# Fitting an antibody to ribonuclease P protein component 1

How can a binder cover exposed valines while also satisfying the arginines, aspartates and backbone groups around them? That is the problem at this site on ribonuclease P protein component 1 from the Asgard group, where strands and short helices form a chemically mixed surface.

Target sequence: MTITPRNLIGHELVGLKAHVCDSRDPTLICRSGKIIGESKEMITLDTDTGNVLLPKSVCVFDITLPDRTVVRVDGEYLQGRPEDRLKKRLSRRW

Starting antibody Fv: VH: EVQLVQSGAEVKKPGASVKVSCKASGYTFTDYAIHWVRQAPGQGLEWIGYIHPGNGFTTYRRKFQGRVTMTADTSTSTVYMELSSLRSEDTAVYYCAREQRYFRRYYYFDYWGQGTLVTVSS VL: DVQVTQSPSSLSASVGDRVTITCRSSQSIDFSFLINGLSWYLHKPGKAPQLLIYEISNRYSGVPDRFSGSGSGTDFTLTISSLQPEDFATYYCQQLWGSTWTFGQGTKVEIK

Modelled complex:
């Protein structure tokens, strides 16, 4: 299935490129690279200065899709496994 | 205080390239993305893409993919937009603009350059 | 890509008139996990665009109270409650959907 802006929340993220465009922790802004690992709470980026662990909940990501479309995603909604994220995709916390 | 100052007008022939500069001052250059927006004569504003000077990350609107390249020089606090394979339709005023960020809340263009007219004529 | 359509394309009004400009997007702004937003800009010939409204209804610093924004989903409105001579300009809405920034085609406001 082709990854799109609408279905990204239900896909595994490993293999996609990501850029931290905003974060509650200013030291994480501008971290960029290929996603090489993903847990419930963390993304691992392969950056030019080494691997970086990023807490999903404190970052806003610009994620490059395979068709080169870039989407800006609130990392709070990337928490958990793809199947669990899909259940929550329709709204922010209520 | 915050200023974005662009390079002067350019006249180009079809098939050439143009490189427009945007020099930033009054803020920490590497903290904010710079977007490029153009306006063709009699037309509205058109977003082209952005660069984040902190790490050189770029994204481009699909129609410009392959023809536009954005770069940043942190030593001079200057971003560049190069557009290649120019056509008459690329005649426009090109603006740079700073994206204000406010975590998870607001993303908008708060400061703009004065514009650079690029004329492509055969 | 996202399409953003403004209405009307142009209008003429007198000083003191209430002016309403609408903006319709092909993509709903309510898709919560993507960052999204809607802004309004004013543009006069020979000048850089100026931000008026961000995130639908928030006035930018220094923007007069006569400017207000509203809307949700795909339909948004800029209102000028009492048009002033300095308000003749072209107005643009801008949608952020995902990481795509799209301007409407503009609404030219001319003063009689």
């Amino acid at each position: 299935m082709t990854i799109t802006p609408r279905n990204l929340i239900g896909h595994e993220l490993v293999g996609l490129k990501a850029h931290v465009c905003d974060s509650r922790d200013p030291t994480l802004i501008c971290r960029s690279g290929k996603i090489i690992g993903e847990s419930k709470e963390m993304i691992t980026l392969d950056t030019d200065t080494g691997n970086v662990l990023l807490p999903k909940s404190v970052c806003v990501f610009d994620i490059t899709l395979p068709d080169r479309t870039v989407v800006r995603v609130d990392g709070e909604y990337l928490q958990g496994r793809p199947e669990d994220r899909l259940k929550k995709r329709l709204s922010r916390r209520w | 205080e915050v200023q974005l100052v662009q390079s002067g007008a350019e006249v180009k022939k079809p098939g050439a390239s143009v490189k427009v500069s945007c020099k930033a001052s009054g803020y920490t250059f590497t903290d904010y993305a710079i977007h490029w927006v153009r306006q063709a004569p009699g037309q509205g504003l058109e977003w082209i893409g952005y660069i984040h000077p902190g790490n050189g990350f770029t994204t481009y609107r699909r129609k410009f993919q392959g023809r536009v390249t954005m770069t940043a020089d942190t030593s001079t606090s200057t971003v560049y937009m190069e557009l290649s394979s120019l056509r008459s339709e690329d005649t426009a005023v090109y603006y740079c603009a700073r994206e204000q960020r406010y975590f998870r809340r607001y993303y908008y263009f708060d400061y703009w350059g004065q514009g650079t007219l690029v004329t492509v004529s055969s | 890509d996202v399409q953003v359509t403004q209405s009307p394309s142009s209008l003429s009004a007198s000083v003191g008139d209430r002016v309403t400009i609408t903006c319709r997007s092909s993509q709903s702004i309510d898709f919560s996990f993507l960052i999204n937003g809607l802004s309004w800009y004013l543009h006069k010939p020979g000048k850089a665009p100026q931000l008026l409204i961000y995130e639908i209804s928030n006035r930018y610093s220094g923007v007069p109270d006569r400017f207000s924004g509203s809307g949700s989903g795909t339909d948004f409105t800029l209102t000028i409650s009492s048009l002033q001579p300095e308000d003749f300009a072209t107005y643009y809405c801008q949608q952020l959907w995902g990481s795509t920034w799209t301007f409407g085609q503009g609404t030219k406001v001319e003063i009689k």

Nothing here is measured: all structures and effects on binding are computed predictions.

Binder residues carry H: (heavy chain) or L: (light chain), target residues have no prefix, and numbering is sequential along each chain. Each variant is made from the best design so far, called the reference, and its mutations carry forward only if it ranks higher.

## L:Gly98 to Arg

In CDR-L3, L:Gly98 grazes Val71 and Arg72. Where does the arginine variant stand in predicted binding?

Result: Behind the reference. Arginine packs against Pro5, but L:Trp97 loses its contact there and L:Gln27 loses its hydrogen bond to Arg6. The added bulk probably crowds its neighbours.

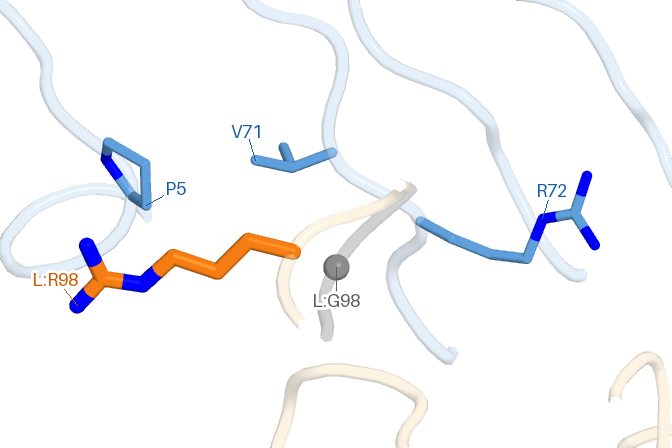
L:Gly98 to Arg near Pro5, Val71 and Arg72, with the old residue gray, the new one orange and the target blue. These views use one predicted model apiece and draw its polar contacts as dashes; the text goes by what most predictions agree on, which may be fewer bonds.

## H:Gly54 to Ala and H:Tyr102 to Phe

H:Gly54 in CDR-H2 brushes Cys30, and H:Tyr102 in CDR-H3 brushes Asp22. Is this variant predicted to be better, worse or tied?

Result: Tie. Alanine rests against Cys30, while phenylalanine remains marginal. Elsewhere, H:Tyr50 gains a hydrogen bond to Arg72 and H:His52 loses packing with His19, changes that may cancel.

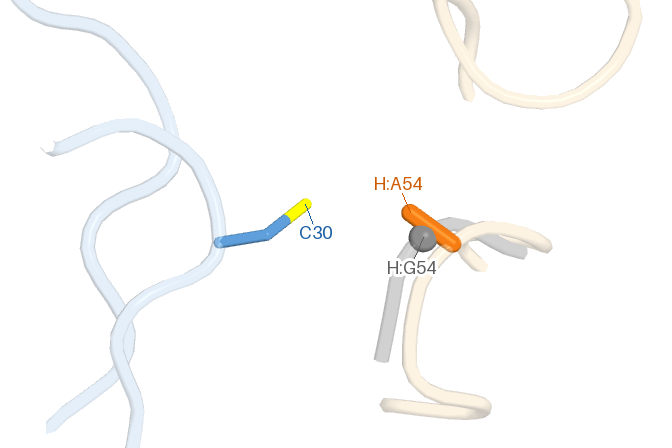
H:Gly54 to Ala beside Cys30.

## H:His52 to Tyr

H:His52 in CDR-H2 lies against His19 and Cys30. Would swapping in tyrosine improve predicted binding?

Result: Yes, an improvement, and this becomes the reference. Tyrosine keeps both contacts and hydrogen-bonds to the Cys21 backbone, while L:Trp101 gains packing with Arg72. The hydroxyl plausibly reaches a partner too distant for histidine.

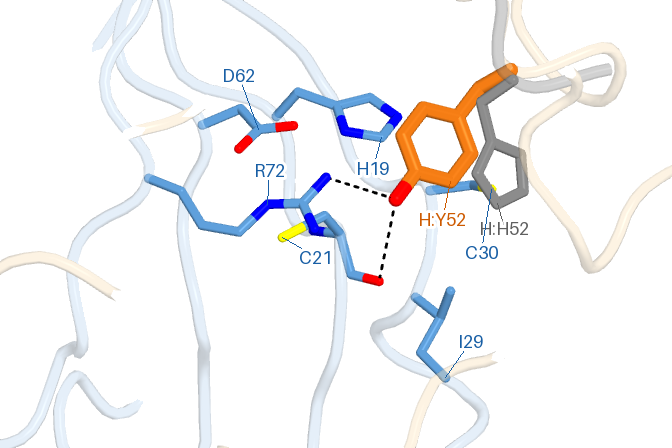
H:His52 to Tyr with His19, Cys21 and Cys30.

## L:Gly37 to Ala

L:Gly37 in CDR-L1 makes no lasting target contact. Where does alanine leave modelled binding?

Result: Behind the reference. Alanine also stays clear of the target, so its own contacts offer no explanation. H:Arg101 and H:Tyr107 lose packing with Asp22, perhaps through a shift in the loops.

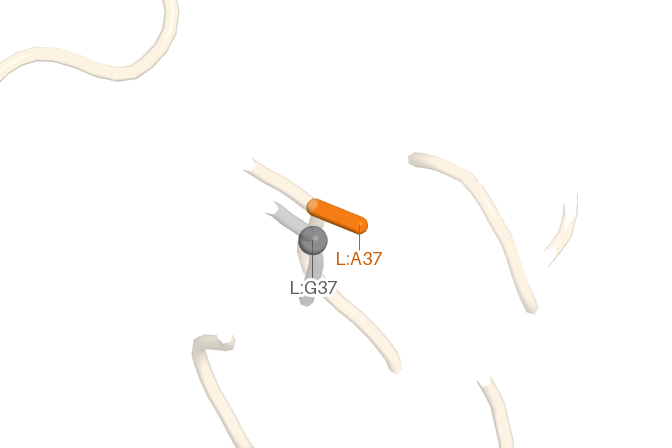
L:Gly37 to Ala, with no target residue near enough to draw.

## L:Leu34 to Val

L:Leu34 in CDR-L1 skims Pro5, Val71, Arg72 and Val73. Which tag fits the prediction for valine: better, worse or tie?

Result: Tie. Valine packs against Val71 and L:Ile35 gains Val73, but CDR-H3 loses some packing with Asp22 and Ile29. Either aliphatic side chain seems adequate.

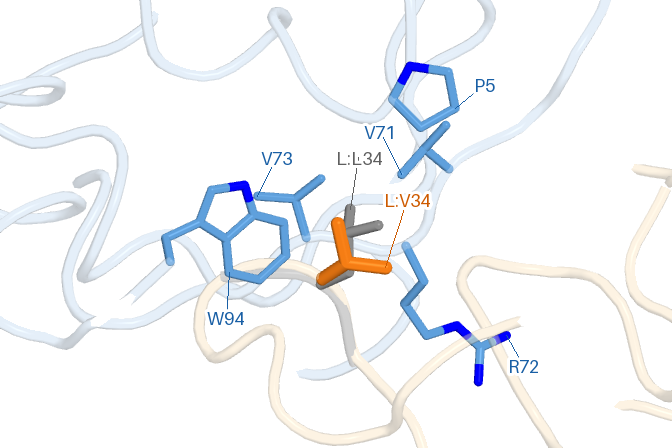
L:Leu34 to Val among Pro5, Val71, Arg72 and Val73.

## L:Ile35 to Phe

L:Ile35 in CDR-L1 sits against Val60, Arg72 and Asp74, and pairs backbone to backbone with Arg72. Would phenylalanine be expected to improve binding?

Result: No, a setback. The ring keeps that packing and adds Val73, but the backbone hydrogen bond disappears, as does the one between L:Phe33 and Asp74. The larger side chain likely pries the loop from the target strand.

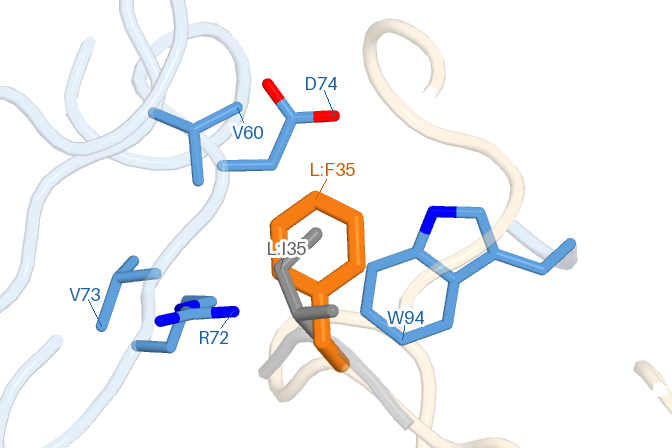
L:Ile35 to Phe with Val60, Arg72, Val73 and Asp74.

## L:Leu34 to Asn

L:Leu34 lies loosely beside Pro5, Val71, Arg72 and Val73. Where does the prediction place asparagine?

Result: Behind the reference. The same faint contacts remain, but L:Phe33 loses its backbone hydrogen bond to Asp74. Since valine is tolerated, these largely nonpolar surroundings may disfavor an amide.

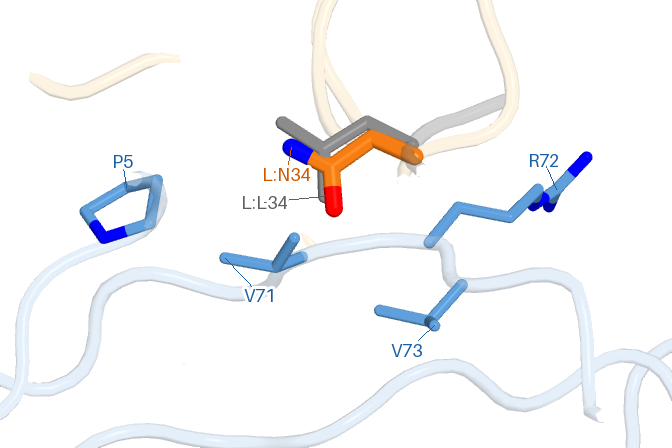
L:Leu34 to Asn near Pro5, Val71, Arg72 and Val73.

## H:Tyr52 to His and L:Asn36 to Ser

H:Tyr52 touches His19 and Cys30 and bonds to the Cys21 backbone; L:Asn36 in CDR-L1 has no stable target partner. Is computed binding better, worse or tied?

Result: Worse. Histidine keeps the packing but loses the hydrogen bond, and serine gains no contact. Undoing the earlier gain is the likely cause, though serine's share is not isolated.

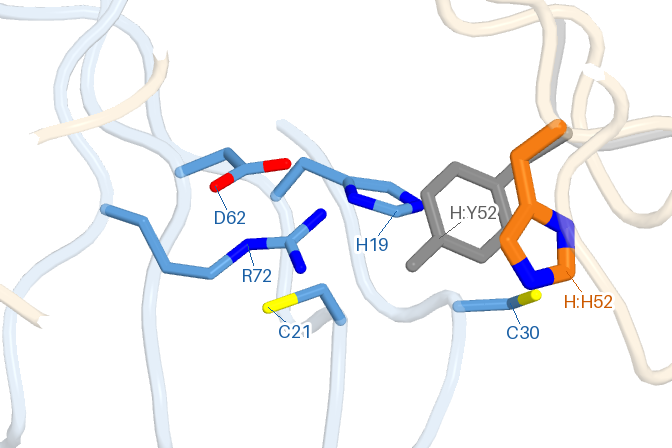
H:Tyr52 to His with His19, Cys21 and Cys30.

## L:Phe31 to Asp and L:Trp101 to Gln

L:Phe31 in CDR-L1 leans on Arg6, and L:Trp101 in CDR-L3 on Arg72. Would replacing both improve predicted binding?

Result: No, it is a lateral change. Aspartate only grazes Arg89 and Trp94, glutamine holds no contact, and L:Phe33 loses its backbone bond to Asp74. H:Tyr107 shifts its packing from Asp22 to Arg72, possibly compensating for the missing tryptophan.

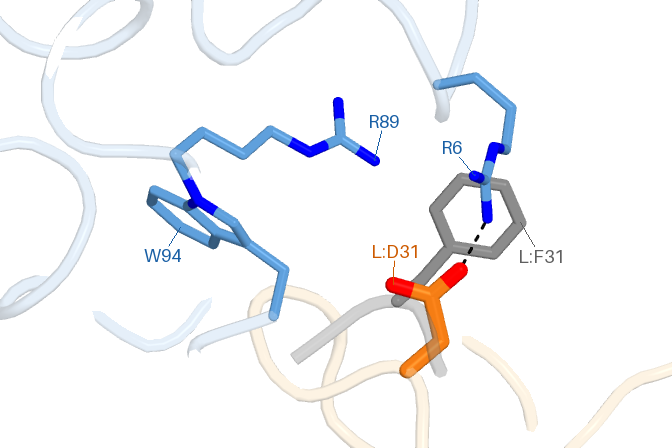
L:Phe31 to Asp near Arg6, Arg89 and Trp94.

## L:Gly98 to Glu

L:Gly98 only just reaches Val71 and Arg72. Where does glutamate stand in computed binding?

Result: Behind the reference. Glutamate packs against Pro5 and forms a salt bridge with Arg6, while L:Ser99 bonds to the Arg72 backbone. These gains do not explain the decline; the loop may need glycine's flexibility or small size.

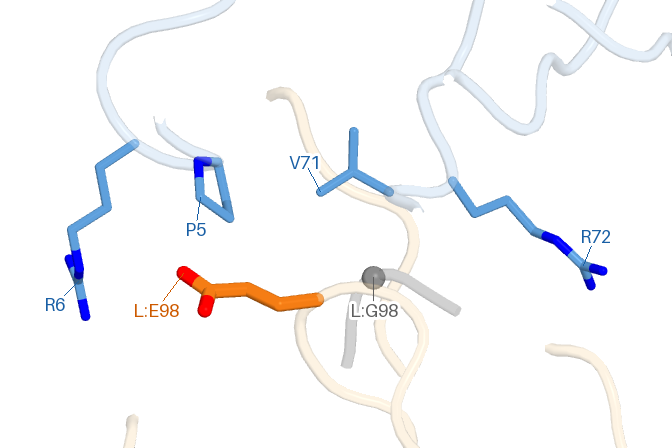
L:Gly98 to Glu with Pro5, Arg6, Val71 and Arg72.

## L:Ser32 to Lys and L:Asn36 to Ser

In CDR-L1, L:Ser32 brushes Tyr77, Leu90 and Arg92, while L:Asn36 holds no target contact. Is the pair predicted to be better, worse or tied?

Result: Tie. Lysine lies against Tyr77 and Trp94, and L:Ser36 finds no partner. Lysine often suits aromatic neighbours, but any benefit here appears small or offset by the second mutation.

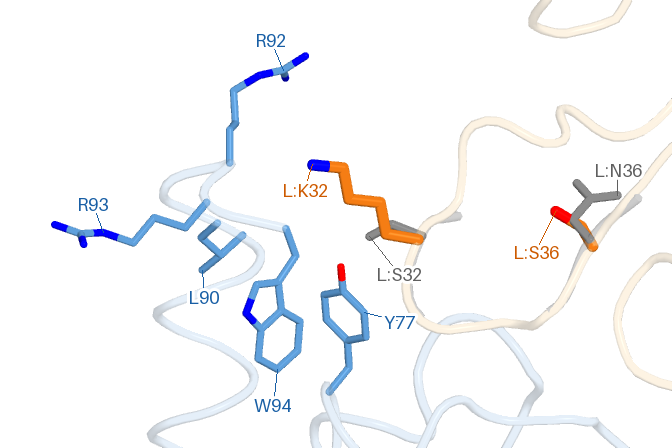
L:Ser32 to Lys and L:Asn36 to Ser, with Tyr77, Leu90, Arg92 and Trp94.

## H:Phe57 to Gln

H:Phe57 in CDR-H2 spans His19, Asp62 and Val70. Would switching to glutamine improve modelled binding?

Result: No, a setback. Glutamine retains only His19. A flexible amide probably cannot cover this stretch of strands as a flat ring does.

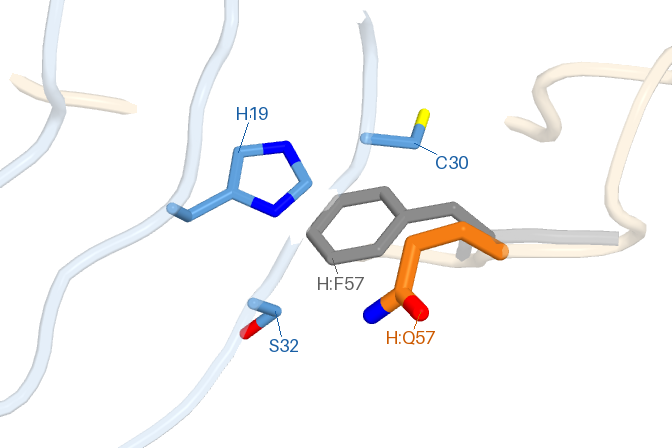
H:Phe57 to Gln near target His19, Cys30 and Ser32, with the old binder overlaid on the new pose.

## L:Gly98 to Ile

L:Gly98 has only glancing contact with Val71 and Arg72. Where is the isoleucine variant predicted to stand?

Result: Behind the reference. Isoleucine meets Pro5, and L:Gln27 loses its bond to Arg6. Positive, negative and nonpolar replacements all fall behind, suggesting that space or backbone shape matters more than charge.

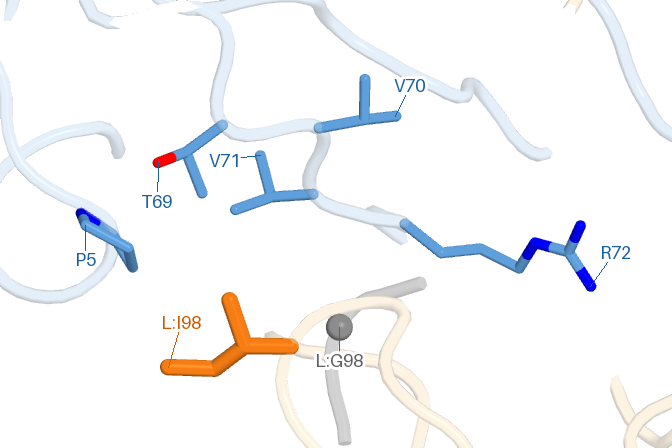
L:Gly98 to Ile near Pro5, Val71 and Arg72.

## L:Phe31 to Glu and L:Ser32 to Ala

L:Phe31 rests on Arg6, and L:Ser32 skims Tyr77, Leu90 and Arg92. Does the prediction read better, worse or tie?

Result: Tie. Glutamate forms salt bridges with Arg6 and Arg89, and alanine packs against Tyr77. The bridges may merely repay the lost ring contact and the cost of stripping water from the charges.

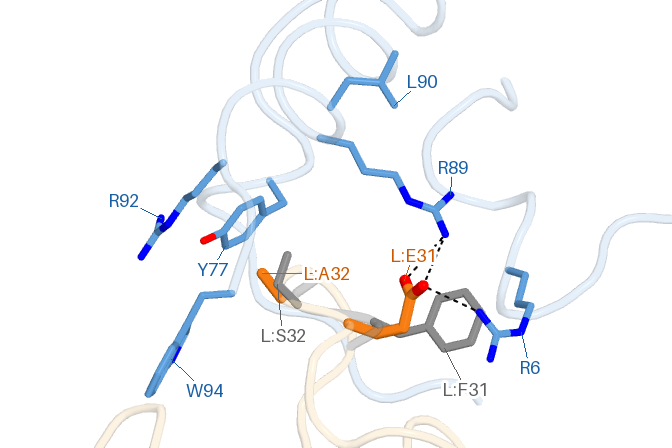
L:Phe31 to Glu and L:Ser32 to Ala, with Arg6, Tyr77 and Arg89.

## H:Arg101 to His

H:Arg101 in CDR-H3 packs against Asp22 and Ile29 and forms a salt bridge with Asp22. Would histidine improve predicted binding?

Result: No, a setback. Only the packing with Asp22 survives. Shorter and mostly neutral, histidine likely lacks the reach and charge this spot favors.

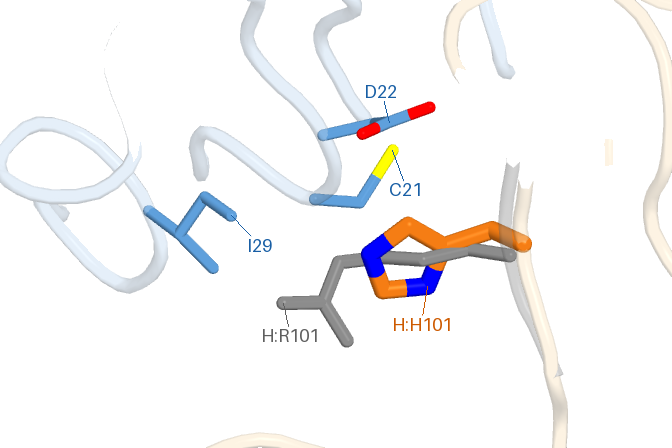
H:Arg101 to His with Cys21, Asp22 and Ile29.

## L:Ser32 to Lys and L:Ser99 to Ala

L:Ser32 lightly touches Tyr77, Leu90 and Arg92; L:Ser99 in CDR-L3 sits against Val70 and hydrogen-bonds to its backbone. Where does this variant stand in predicted binding?

Result: Ahead of the reference, so both mutations carry forward. Lysine meets Tyr77 and Trp94, while alanine gives up the hydrogen bond and packs across Val70, Val71 and Arg72. H:Arg104 takes over H:Phe103's contacts with Asp22 and Ser23. Broader packing may help, but neither mutation can be credited alone.

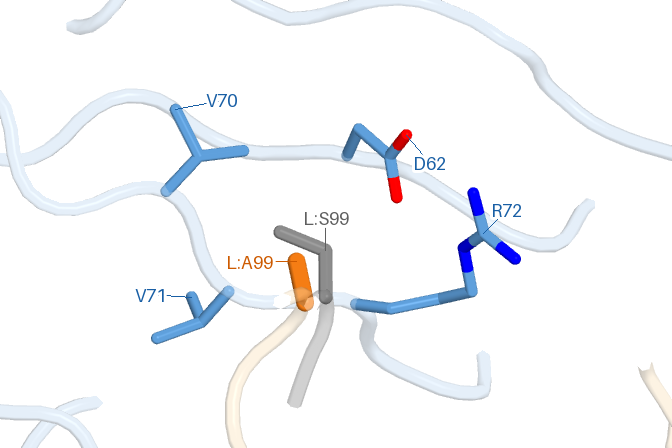
L:Ser99 to Ala with Asp62, Val70, Val71 and Arg72.

## H:Asn55 to Asp

H:Asn55 in CDR-H2 hydrogen-bonds to His19 and the Cys30 backbone. Is aspartate predicted to be better, worse or tied?

Result: Better, making this the reference. Aspartate bonds to target His19 and Ser32, and packs against Cys30 instead of bonding to it. H:Tyr107 also regains its hold on Asp22. The carboxylate is plausibly a stronger hydrogen-bond acceptor here than the amide.

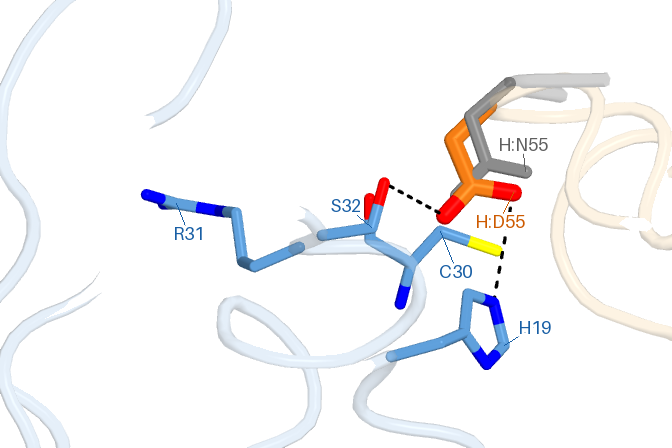
H:Asn55 to Asp with target His19, Cys30, Arg31 and Ser32.

## L:Ala99 to Ser

L:Ala99 now rests against Val70 and Val71. Would restoring serine improve computed binding?

Result: No, it is a lateral change, and alanine stays. Serine makes the same contacts. Either small residue seems to serve in this background, which cautions against attributing the paired gain to alanine.

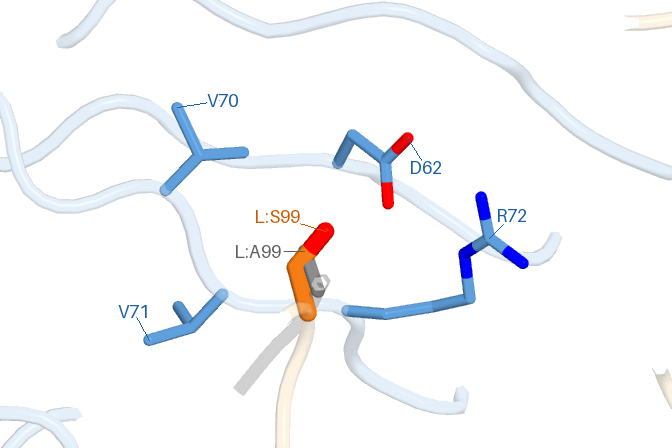
L:Ala99 to Ser with Asp62, Val70, Val71 and Arg72.

## The final design

The best design carries H:His52 to Tyr, H:Asn55 to Asp, L:Ser32 to Lys and L:Ser99 to Ala. It ranks far above the start in predicted binding, and its interface is modelled with confidence.

Final sequence: VH: EVQLVQSGAEVKKPGASVKVSCKASGYTFTDYAIHWVRQAPGQGLEWIGYIYPGDGFTTYRRKFQGRVTMTADTSTSTVYMELSSLRSEDTAVYYCAREQRYFRRYYYFDYWGQGTLVTVSS VL: DVQVTQSPSSLSASVGDRVTITCRSSQSIDFKFLINGLSWYLHKPGKAPQLLIYEISNRYSGVPDRFSGSGSGTDFTLTISSLQPEDFATYYCQQLWGATWTFGQGTKVEIK

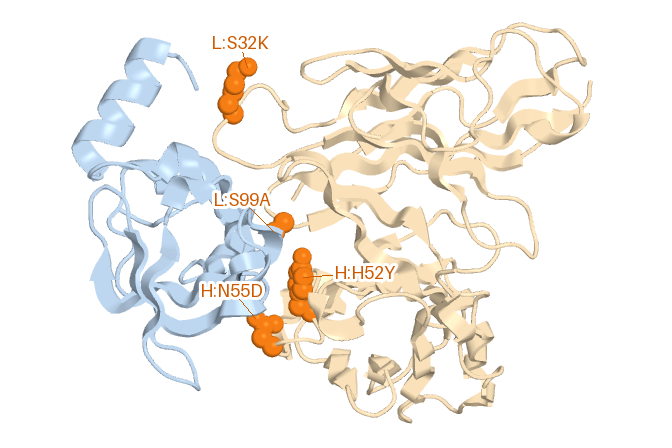
The final complex, with the target pale blue, the binder pale orange and the mutated side chains as orange spheres.

## What this target wants from a binder

On the heavy chain, the predictions favor tyrosine at H:52 to reach the Cys21 backbone, aspartate at H:55 for target His19 and Ser32, an aromatic ring at H:57 across the strands, and arginine at H:101 opposite Asp22. The pairings of H:Tyr50 with Asp62 and H:Glu99 with Arg72 appear in both the starting and final designs but are untested.

On the light chain, they favor a CDR-L1 whose backbone meets Asp74 and Arg72 through L:Phe33 and L:Ile35, with leucine or valine at L:34 and glycine at L:37 and L:98. Lysine at L:32 and a small residue at L:99 fit together, though their separate contributions are unresolved. L:31 tolerates acidic residues in the pairs tried.

The predictions disfavor a bulky ring at L:35, an amide at L:34 or H:57, histidine at H:52 or H:101, and side chains added to either of those glycines. Extra contacts, even salt bridges, do not by themselves improve predicted binding.